A tryptophan juts from a helix of archaeoflavoprotein AfpA, from the Asgard group of archaea, and a 70-residue minibinder gathers around it. All structures here are computed models of target and binder, and all binding outcomes are predictions drawn from them, not measurements.

Target sequence: MALKICWGITGAGDYLLETFNVMKEVKQKFNAKITVIISEQGVFVLKWYKMLDDIKTEFEDVRIEKGPNIPFIVGPLQTGAYKFFFVSPLSGNSTAKAAYGIADSLITNAIAQTMKGGIPVYVYPVDQKAGEFTTILPDGKKLNLKSRKLDLEIVEKLRKMEGIFILSHPNEIIKVVEELI

Starting binder: GRGRDMKAEDFSLEELIDLLEMMKKSIEKYPLKDWQRRLKITPEDLKDPEARDKFASLVQSFVVVADYLD

Modelled complex:
Amino acid sequence: MALKICWGITGAGDYLLETFNVMKEVKQKFNAKITVIISEQGVFVLKWYKMLDDIKTEFEDVRIEKGPNIPFIVGPLQTGAYKFFFVSPLSGNSTAKAAYGIADSLITNAIAQTMKGGIPVYVYPVDQKAGEFTTILPDGKKLNLKSRKLDLEIVEKLRKMEGIFILSHPNEIIKVVEELI
Amino acid sequence: GRGRDMKAEDFSLEELIDLLEMMKKSIEKYPLKDWQRRLKITPEDLKDPEARDKFASLVQSFVVVADYLD
């Protein structure tokens, strides 16, 4: 049987290119069949970074959120049809929803139901490190951003949940696959 | 969170209009009145290069907000 992997993308840019490159490597090295599921805001972010077409070209099975259970993916995930479920990036809002059991989007529902099926979920939460950073907007203005203590606390709550595994970097994905197939 | 730096010149007019329409749809679903005011931009406005630069800055700010909308 072919190695089947599901890759969830939510609306954040953190390590998005790195995750894409890792998933390409996983596909080639392990001859994996990868299904990509993308949140509505994930589509927007991918278009902004000019990556959506690249993903559709590389991965033939790309499914875009229409609702919390549309398109069809949750049943196969929770019954173990996919050997691995990776969500990278996992936005701060989706991290909070997952940590508190809110399953009202495709990817948060997929996380919740996969966990209920006893299938591990590997996630990269974007808000897992303390700090602040400055970005330069295209018009030259500066935008200063700072991690909230609440964001870090939510990631720690998620880390303590059974069946969730926090990735500190997307490059860990290839190690997870190597070790567990 | 940040990928590479994106600028207005990285996008065609059609792509910028598509991004604008997606942003407007997002704030319709989640009524963000400050953003509704900021997005009183038309596709015709984006034919002006200076307006494209300002719009690209707005998209970048919205990308940051997407983390909290998704």

That tryptophan, target Trp48, forms an aromatic patch with Phe44 and Tyr49, covered by the binder's opening loop and its first and fourth helices. Binder Glu15 and Asp18 form salt bridges with target Lys50 and Lys47. Each round mutates the reference, the best binder so far.

Round 1 changes arginine 4 to tyrosine, lysine 29 to arginine and leucine 69 to glutamate. Arg4 lies against target Tyr49 and hydrogen-bonds to its backbone, while Lys29 grazes target Glu40 and Leu69 grazes target Gln41 and Asn93. Relative to the reference, the set seems to leave predicted complex formation unaffected, and it is dropped. Tyr4 moves to target Leu17, Arg29 forms a salt bridge with Glu40, and Glu69 rests on Gln41. Lost hydrogen bonds to target Tyr49 and Asp139 may offset these gains.

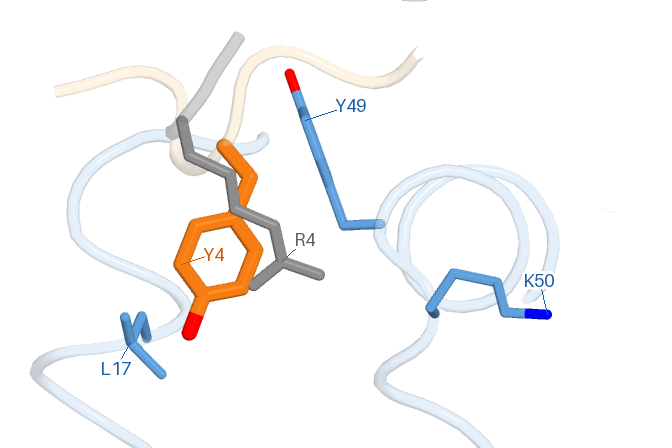
Arginine 4 to tyrosine, with the old side chain gray, the new one orange, and target Leu17, Tyr49 and Lys50 blue. Here and below, any dashes link polar atoms that lie close in one sampled model; only those that persist from model to model count as bonds in the text.

Round 2 changes aspartate 53 to lysine, at a fourth-helix position that brushes target Pro138. The mutation appears detrimental to predicted binding and is discarded. Lys53 only skims target Pro138 and Asp139, so the contacts do not explain the decline.

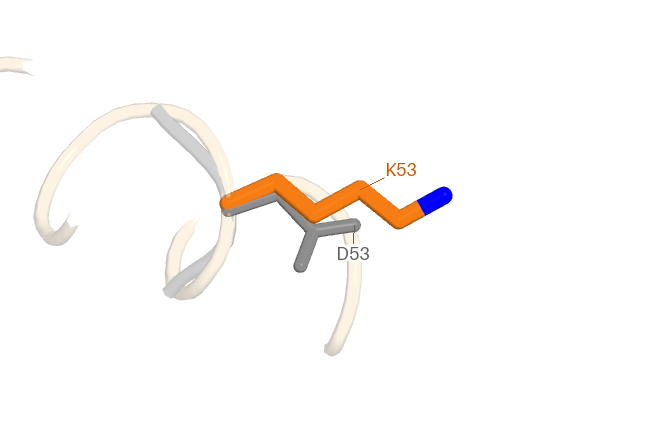
Aspartate 53 to lysine, with no target residue near enough to draw.

Round 3 changes glycine 1 to valine and glutamate 15 to leucine. Gly1 grazes target Asp14, and Glu15 pairs with target Lys50. Should both be made, recognition of the target is expected to deteriorate, so the reference stands. Val1 adds little contact, and Leu15 leans on target Lys47. The lost salt bridge is a plausible cost, though neither mutation is tested alone.

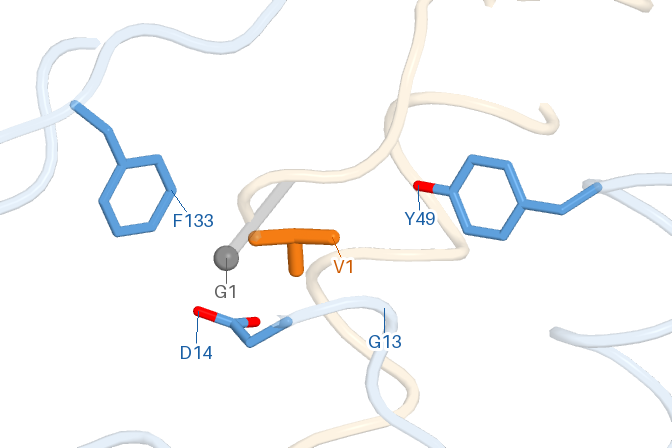
Glycine 1 to valine, with target Gly13, Asp14, Tyr49 and Phe133.

Round 4 changes valine 59 to alanine and tyrosine 68 to lysine, both in the fourth helix. Val59 touches target Phe44 and Trp48, and Tyr68 hydrogen-bonds to target Asn93 and Asp151. The pair seems to help modelled binding and enters the reference. Ala59 retains only Trp48, and Lys68 just reaches Asn93. Elsewhere, binder Gly1 gains a backbone hydrogen bond with target Tyr15, and binder Trp35 and Arg38 meet target Pro138. Less bulk may let the binder settle differently.

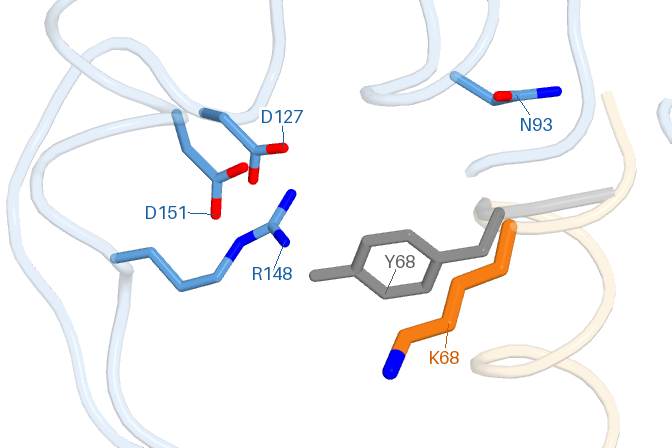
Tyrosine 68 to lysine, with target Asn93, Asp127, Arg148 and Asp151.

Round 5 changes alanine 56 to aspartate, serine 57 to threonine and lysine 68 to aspartate. The old residues lightly touch target Trp48, Ile136 and Asn93, respectively. Against the reference, the trio seems to strongly disfavor predicted complex formation and is dropped. Thr57 settles on Ile136, but binder Ser61, Val64 and Leu69 lose packing. New carboxylates beside target Trp48 and near the acidic Asp127 and Asp151 may be poorly accommodated.

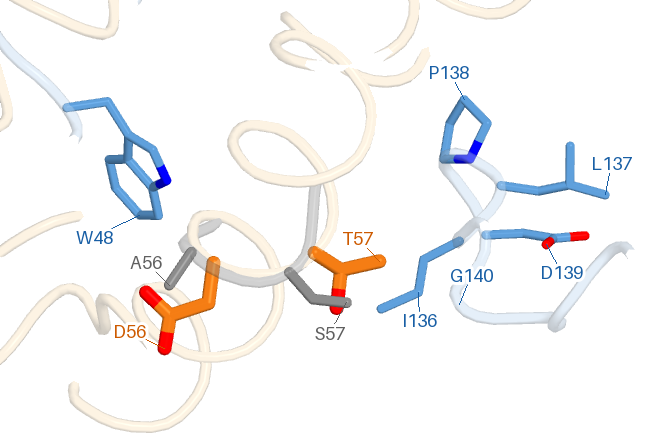
Serine 57 to threonine and alanine 56 to aspartate, with target Trp48 and Ile136 through Gly140.

Round 6 changes glycine 3 to isoleucine, glutamine 60 to phenylalanine and valine 64 to tyrosine. Gly3 skims target Gly13 and Tyr49, Gln60 lies on target Trp48, and Val64 on target Phe133. The combination appears highly detrimental to computed binding and is discarded. Ile3 reaches target Asp14 and Phe133, Phe60 adds target Leu137 and Pro138, and Tyr64 meets target Leu143 and Leu145. However, binder Ser26 loses its hydrogen bond to target Gln41, suggesting that the added bulk shifts the binder.

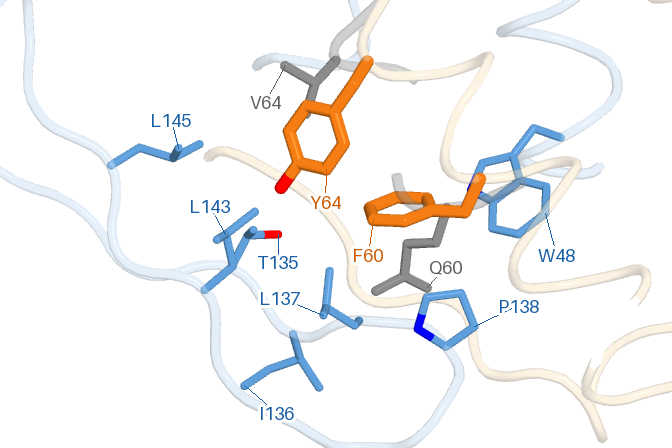
Glutamine 60 to phenylalanine and valine 64 to tyrosine, with target Trp48, Leu137, Pro138, Leu143 and Leu145.

Round 7 changes leucine 19 to threonine and valine 64 to threonine. Leu19, in the first helix, spans target Phe44, Lys47 and Trp48, while Val64 touches target Phe133. With both made, recognition is predicted to deteriorate, and neither is kept. Thr19 holds only Trp48, and Thr64 makes glancing contacts. Small polar side chains probably cover these hydrophobic surfaces less well.

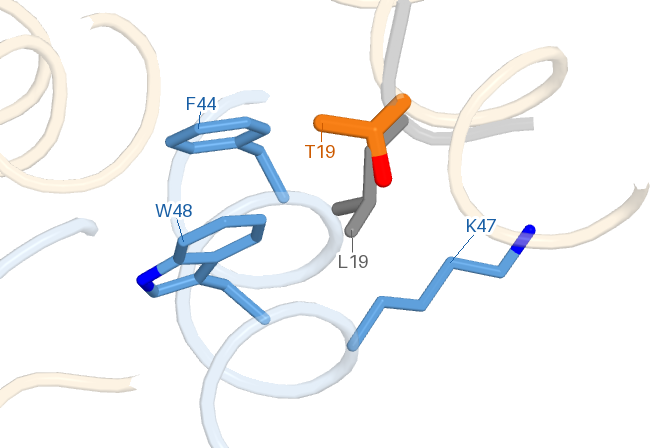
Leucine 19 to threonine, with target Phe44, Lys47 and Trp48.

Round 8 changes arginine 2 to proline, glycine 3 to proline and glutamine 36 to glutamate. Arg2 forms a salt bridge with target Asp14, Gly3 skims target Gly13 and Tyr49, and Gln36 has no lasting contact. The set seems to help predicted binding and is carried forward. Pro2 lies on Tyr49, while Pro3 nestles among target Gly13, Leu16, Leu17, Tyr49 and Met51. Glu36 stays off the interface. The prolines may stiffen the loop while filling a hydrophobic hollow, though no mutation is isolated.

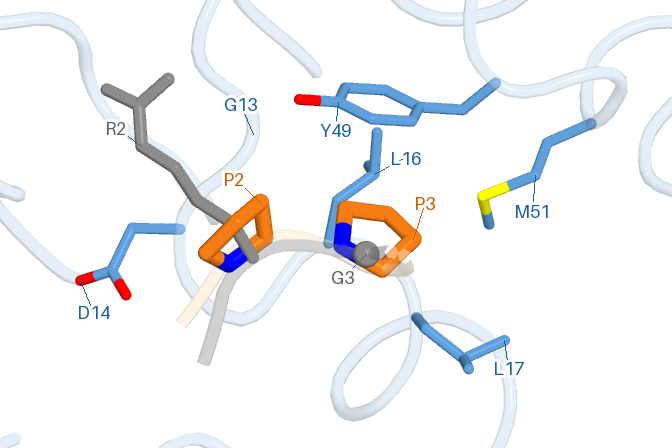
Glycine 3 to proline and arginine 2 to proline, with target Gly13, Asp14, Leu16, Leu17, Tyr49 and Met51.

Round 9 changes serine 61 to glutamate, at a fourth-helix position now without a stable target partner. Relative to the reference, this seems to favor modelled complex formation, and it is adopted. Glu61 lies against target Leu137, binder Ala56 regains target Pro138, and binder Ser57 hydrogen-bonds to target Asp139. No salt bridge appears, so the longer side chain may work by steadying the helix against this stretch.

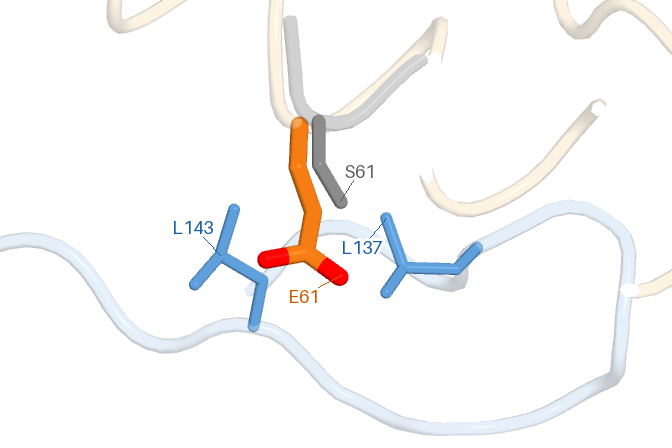
Serine 61 to glutamate, with target Leu137 and Leu143.

Round 10 changes lysine 24 to glutamine and lysine 68 to leucine. Lys24 is off the interface, while Lys68 sits near the like-charged target Arg148 and bonds through its backbone to target Asn93. The pair appears inconsequential for predicted binding and is not kept. Leu68 preserves the hydrogen bond, which suggests that a positive charge is not essential here.

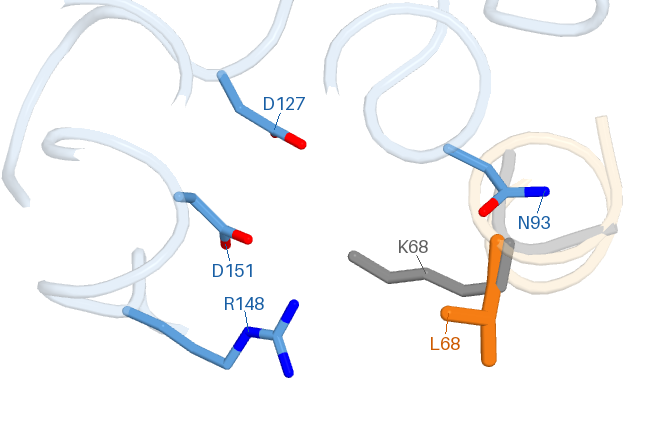
Lysine 68 to leucine, with target Asn93, Asp127, Arg148 and Asp151.

Round 11 changes phenylalanine 11 to isoleucine, methionine 23 to phenylalanine and glutamate 61 to lysine. Phe11 covers target Trp48 and Lys50, Met23 touches target Phe44, and Glu61 target Leu137. Should all three be made, recognition is expected to deteriorate sharply, so the reference stands. Ile11 loses Lys50, the other two keep their partners, and binder Gln60 loses a hydrogen bond to target Tyr49. Thinner packing, crowding at Phe44 or the charge reversal could each contribute.

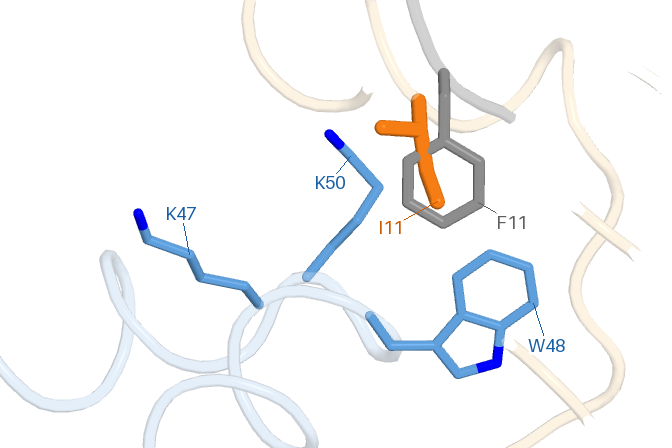
Phenylalanine 11 to isoleucine, with target Lys47, Trp48 and Lys50.

Round 12 changes leucine 69 to phenylalanine, where the end of the fourth helix rests on target Gln41. This seems not to matter for computed binding, and leucine stays. Phe69 keeps the same partner. Binder Val63 gains packing while binder Asp67 and Asp70 lose contacts, perhaps an even trade.

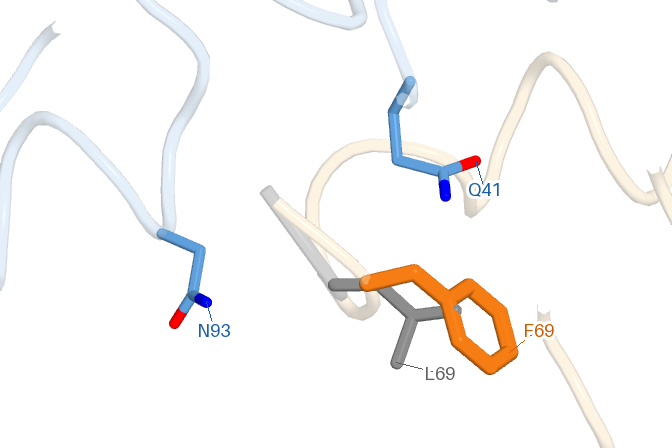
Leucine 69 to phenylalanine, with target Gln41 and Asn93.

Round 13 changes aspartate 10 to tyrosine and glutamate 61 to tyrosine. The Asp10 backbone bonds to target Lys50, and Glu61 touches target Leu137. Compared with the reference, the pair seems to greatly disfavor predicted complex formation and is dropped. Tyr10 keeps the backbone bond, and Tyr61 spreads over target Thr135, Leu137 and Pro138. Binder Ala56 loses Pro138 and binder Ser57 loses the target Asp139 backbone, so the ring may displace its neighbors. Removing two negative charges could also matter.

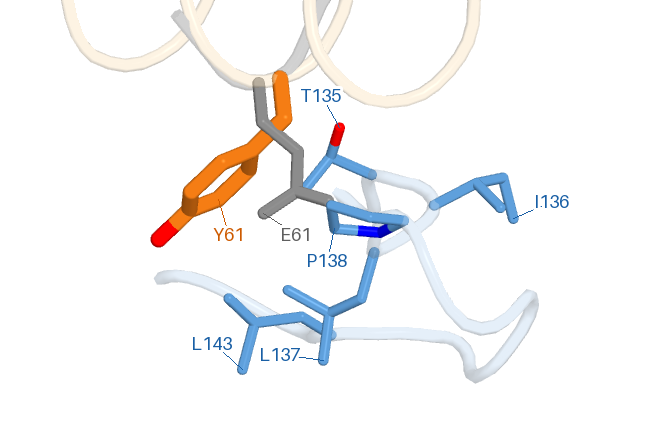
Glutamate 61 to tyrosine, with target Thr135 through Pro138 and Leu143.

Round 14 changes alanine 59 to aspartate, glutamate 61 to aspartate and valine 63 to threonine. Ala59 and Val63 press on target Trp48, and Glu61 on target Leu137. The set appears severely detrimental to predicted binding and is discarded. The binder cannot be placed reliably, so its new contacts are unknown. Burying a charge and a hydroxyl against the tryptophan is a likely cost.

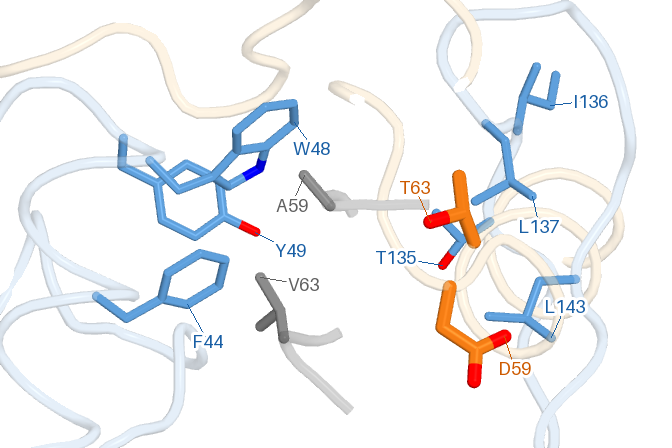
Valine 63 to threonine and alanine 59 to aspartate, overlaid on the reference pose, with target Phe44, Trp48, Tyr49 and Leu137.

Round 15 changes leucine 58 to isoleucine, at a fourth-helix position with no persistent target contact. With this swap, recognition is predicted to deteriorate, so leucine stays. Ile58 is also off the interface, and the contacts offer no explanation. Branching close to the backbone may suit the helix less well.

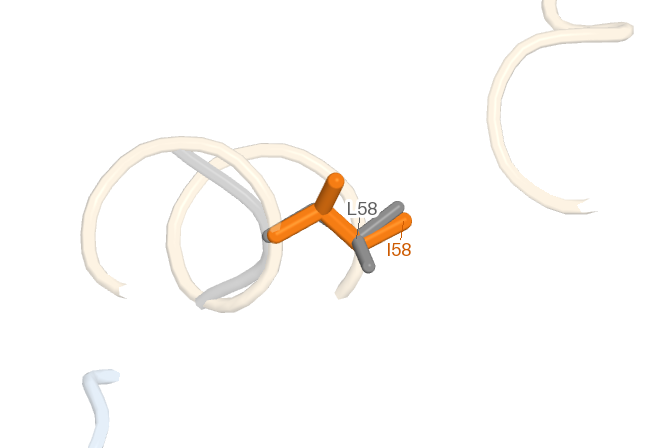
Leucine 58 to isoleucine, with no target residue within drawing range.

Round 16 changes proline 3 to phenylalanine, methionine 6 to leucine and lysine 68 to histidine. Pro3 fills its hollow, Met6 covers target Trp48 and Tyr49, and the Lys68 backbone bonds to target Asn93. The trio seems to hurt modelled binding and is dropped. Phe3 trades target Leu16, Leu17 and Met51 for Asp14 and Phe133, Leu6 keeps both partners, and His68 only grazes Asn93. Binder Gly1 and Pro2 also lose contacts, suggesting that the larger ring unseats the loop.

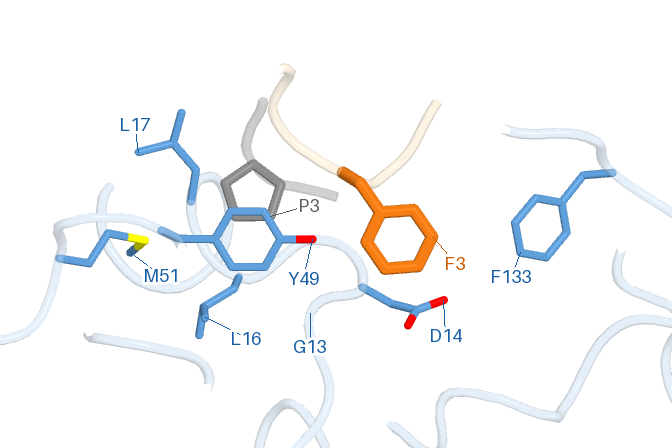
Proline 3 to phenylalanine, with target Asp14, Leu16, Leu17, Tyr49, Met51 and Phe133.

Round 17 changes aspartate 5 to proline and proline 31 to glycine, both in loops, and arginine 52 to glutamine in the fourth helix. None touches the target consistently. Relative to the reference, the set seems to favor predicted complex formation and is adopted. The new residues also stay off the interface, and binder Ser57 loses its hold on target Asp139, so the contacts do not explain the gain. An effect on the binder's own shape or flexibility is possible.

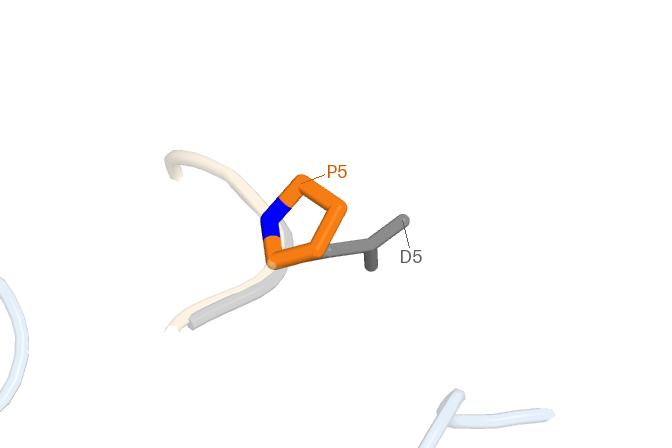
Aspartate 5 to proline, with no target residue close enough to show.

Round 18 changes lysine 29 to arginine, at a first-helix position that now forms a salt bridge with target Glu40. The mutation appears inconsequential for predicted binding, and lysine stays. Arg29 makes the same bridge, so either positive side chain seems to serve.

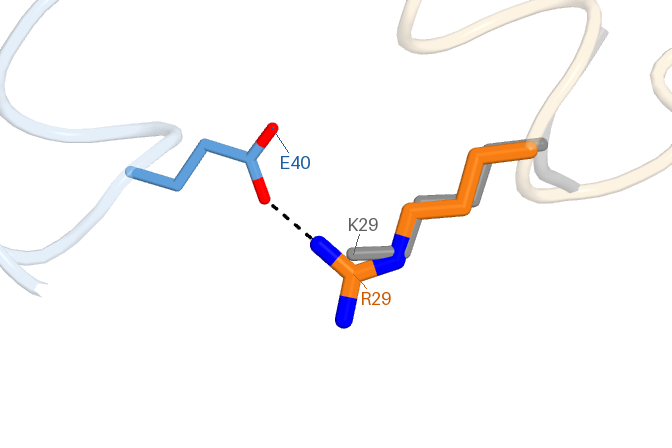
Lysine 29 to arginine, with target Glu40.

The best design is the reference from round 17, which carries the mutations of rounds 4, 8, 9 and 17. Its interface is modelled with confidence, and its predicted binding is far better than that of the start.

Final binder: GPPRPMKAEDFSLEELIDLLEMMKKSIEKYGLKDWERRLKITPEDLKDPEAQDKFASLAQEFVVVADKLD

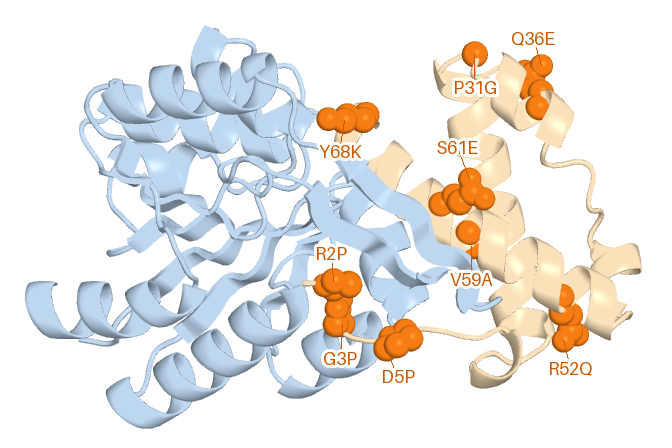
The final complex, with the target pale blue, the binder pale orange, and side chains that differ from the start as orange spheres.

The predictions favor a close hydrophobic cover over target Phe44, Trp48 and Tyr49, supplied by binder Met6, Phe11, Leu19, Met22, Met23, Ala59, Phe62 and Val63, with Gln60 adding hydrogen bonds. They also favor a compact opening loop, with binder Pro3 seated among target Leu16, Leu17 and Met51. At the rim, binder Glu15, Asp18 and Lys29 complement the charges of target Lys50, Lys47 and Glu40. Binder Asp67 and Asp70, never mutated, hydrogen-bond around target Gly11 and Gly92 to Ser94. Glutamate at binder position 61 is the only gain shown in isolation, although it has no steady contact in the final model.

The predictions count against polar or charged replacements facing the aromatic patch, giving up the Lys50 salt bridge, and large rings at binder positions 3, 60, 61 and 64, although each of these warnings comes from combined mutations. Extra contacts alone do not ensure better predicted binding, and positions off the interface, such as binder Leu58, also need care.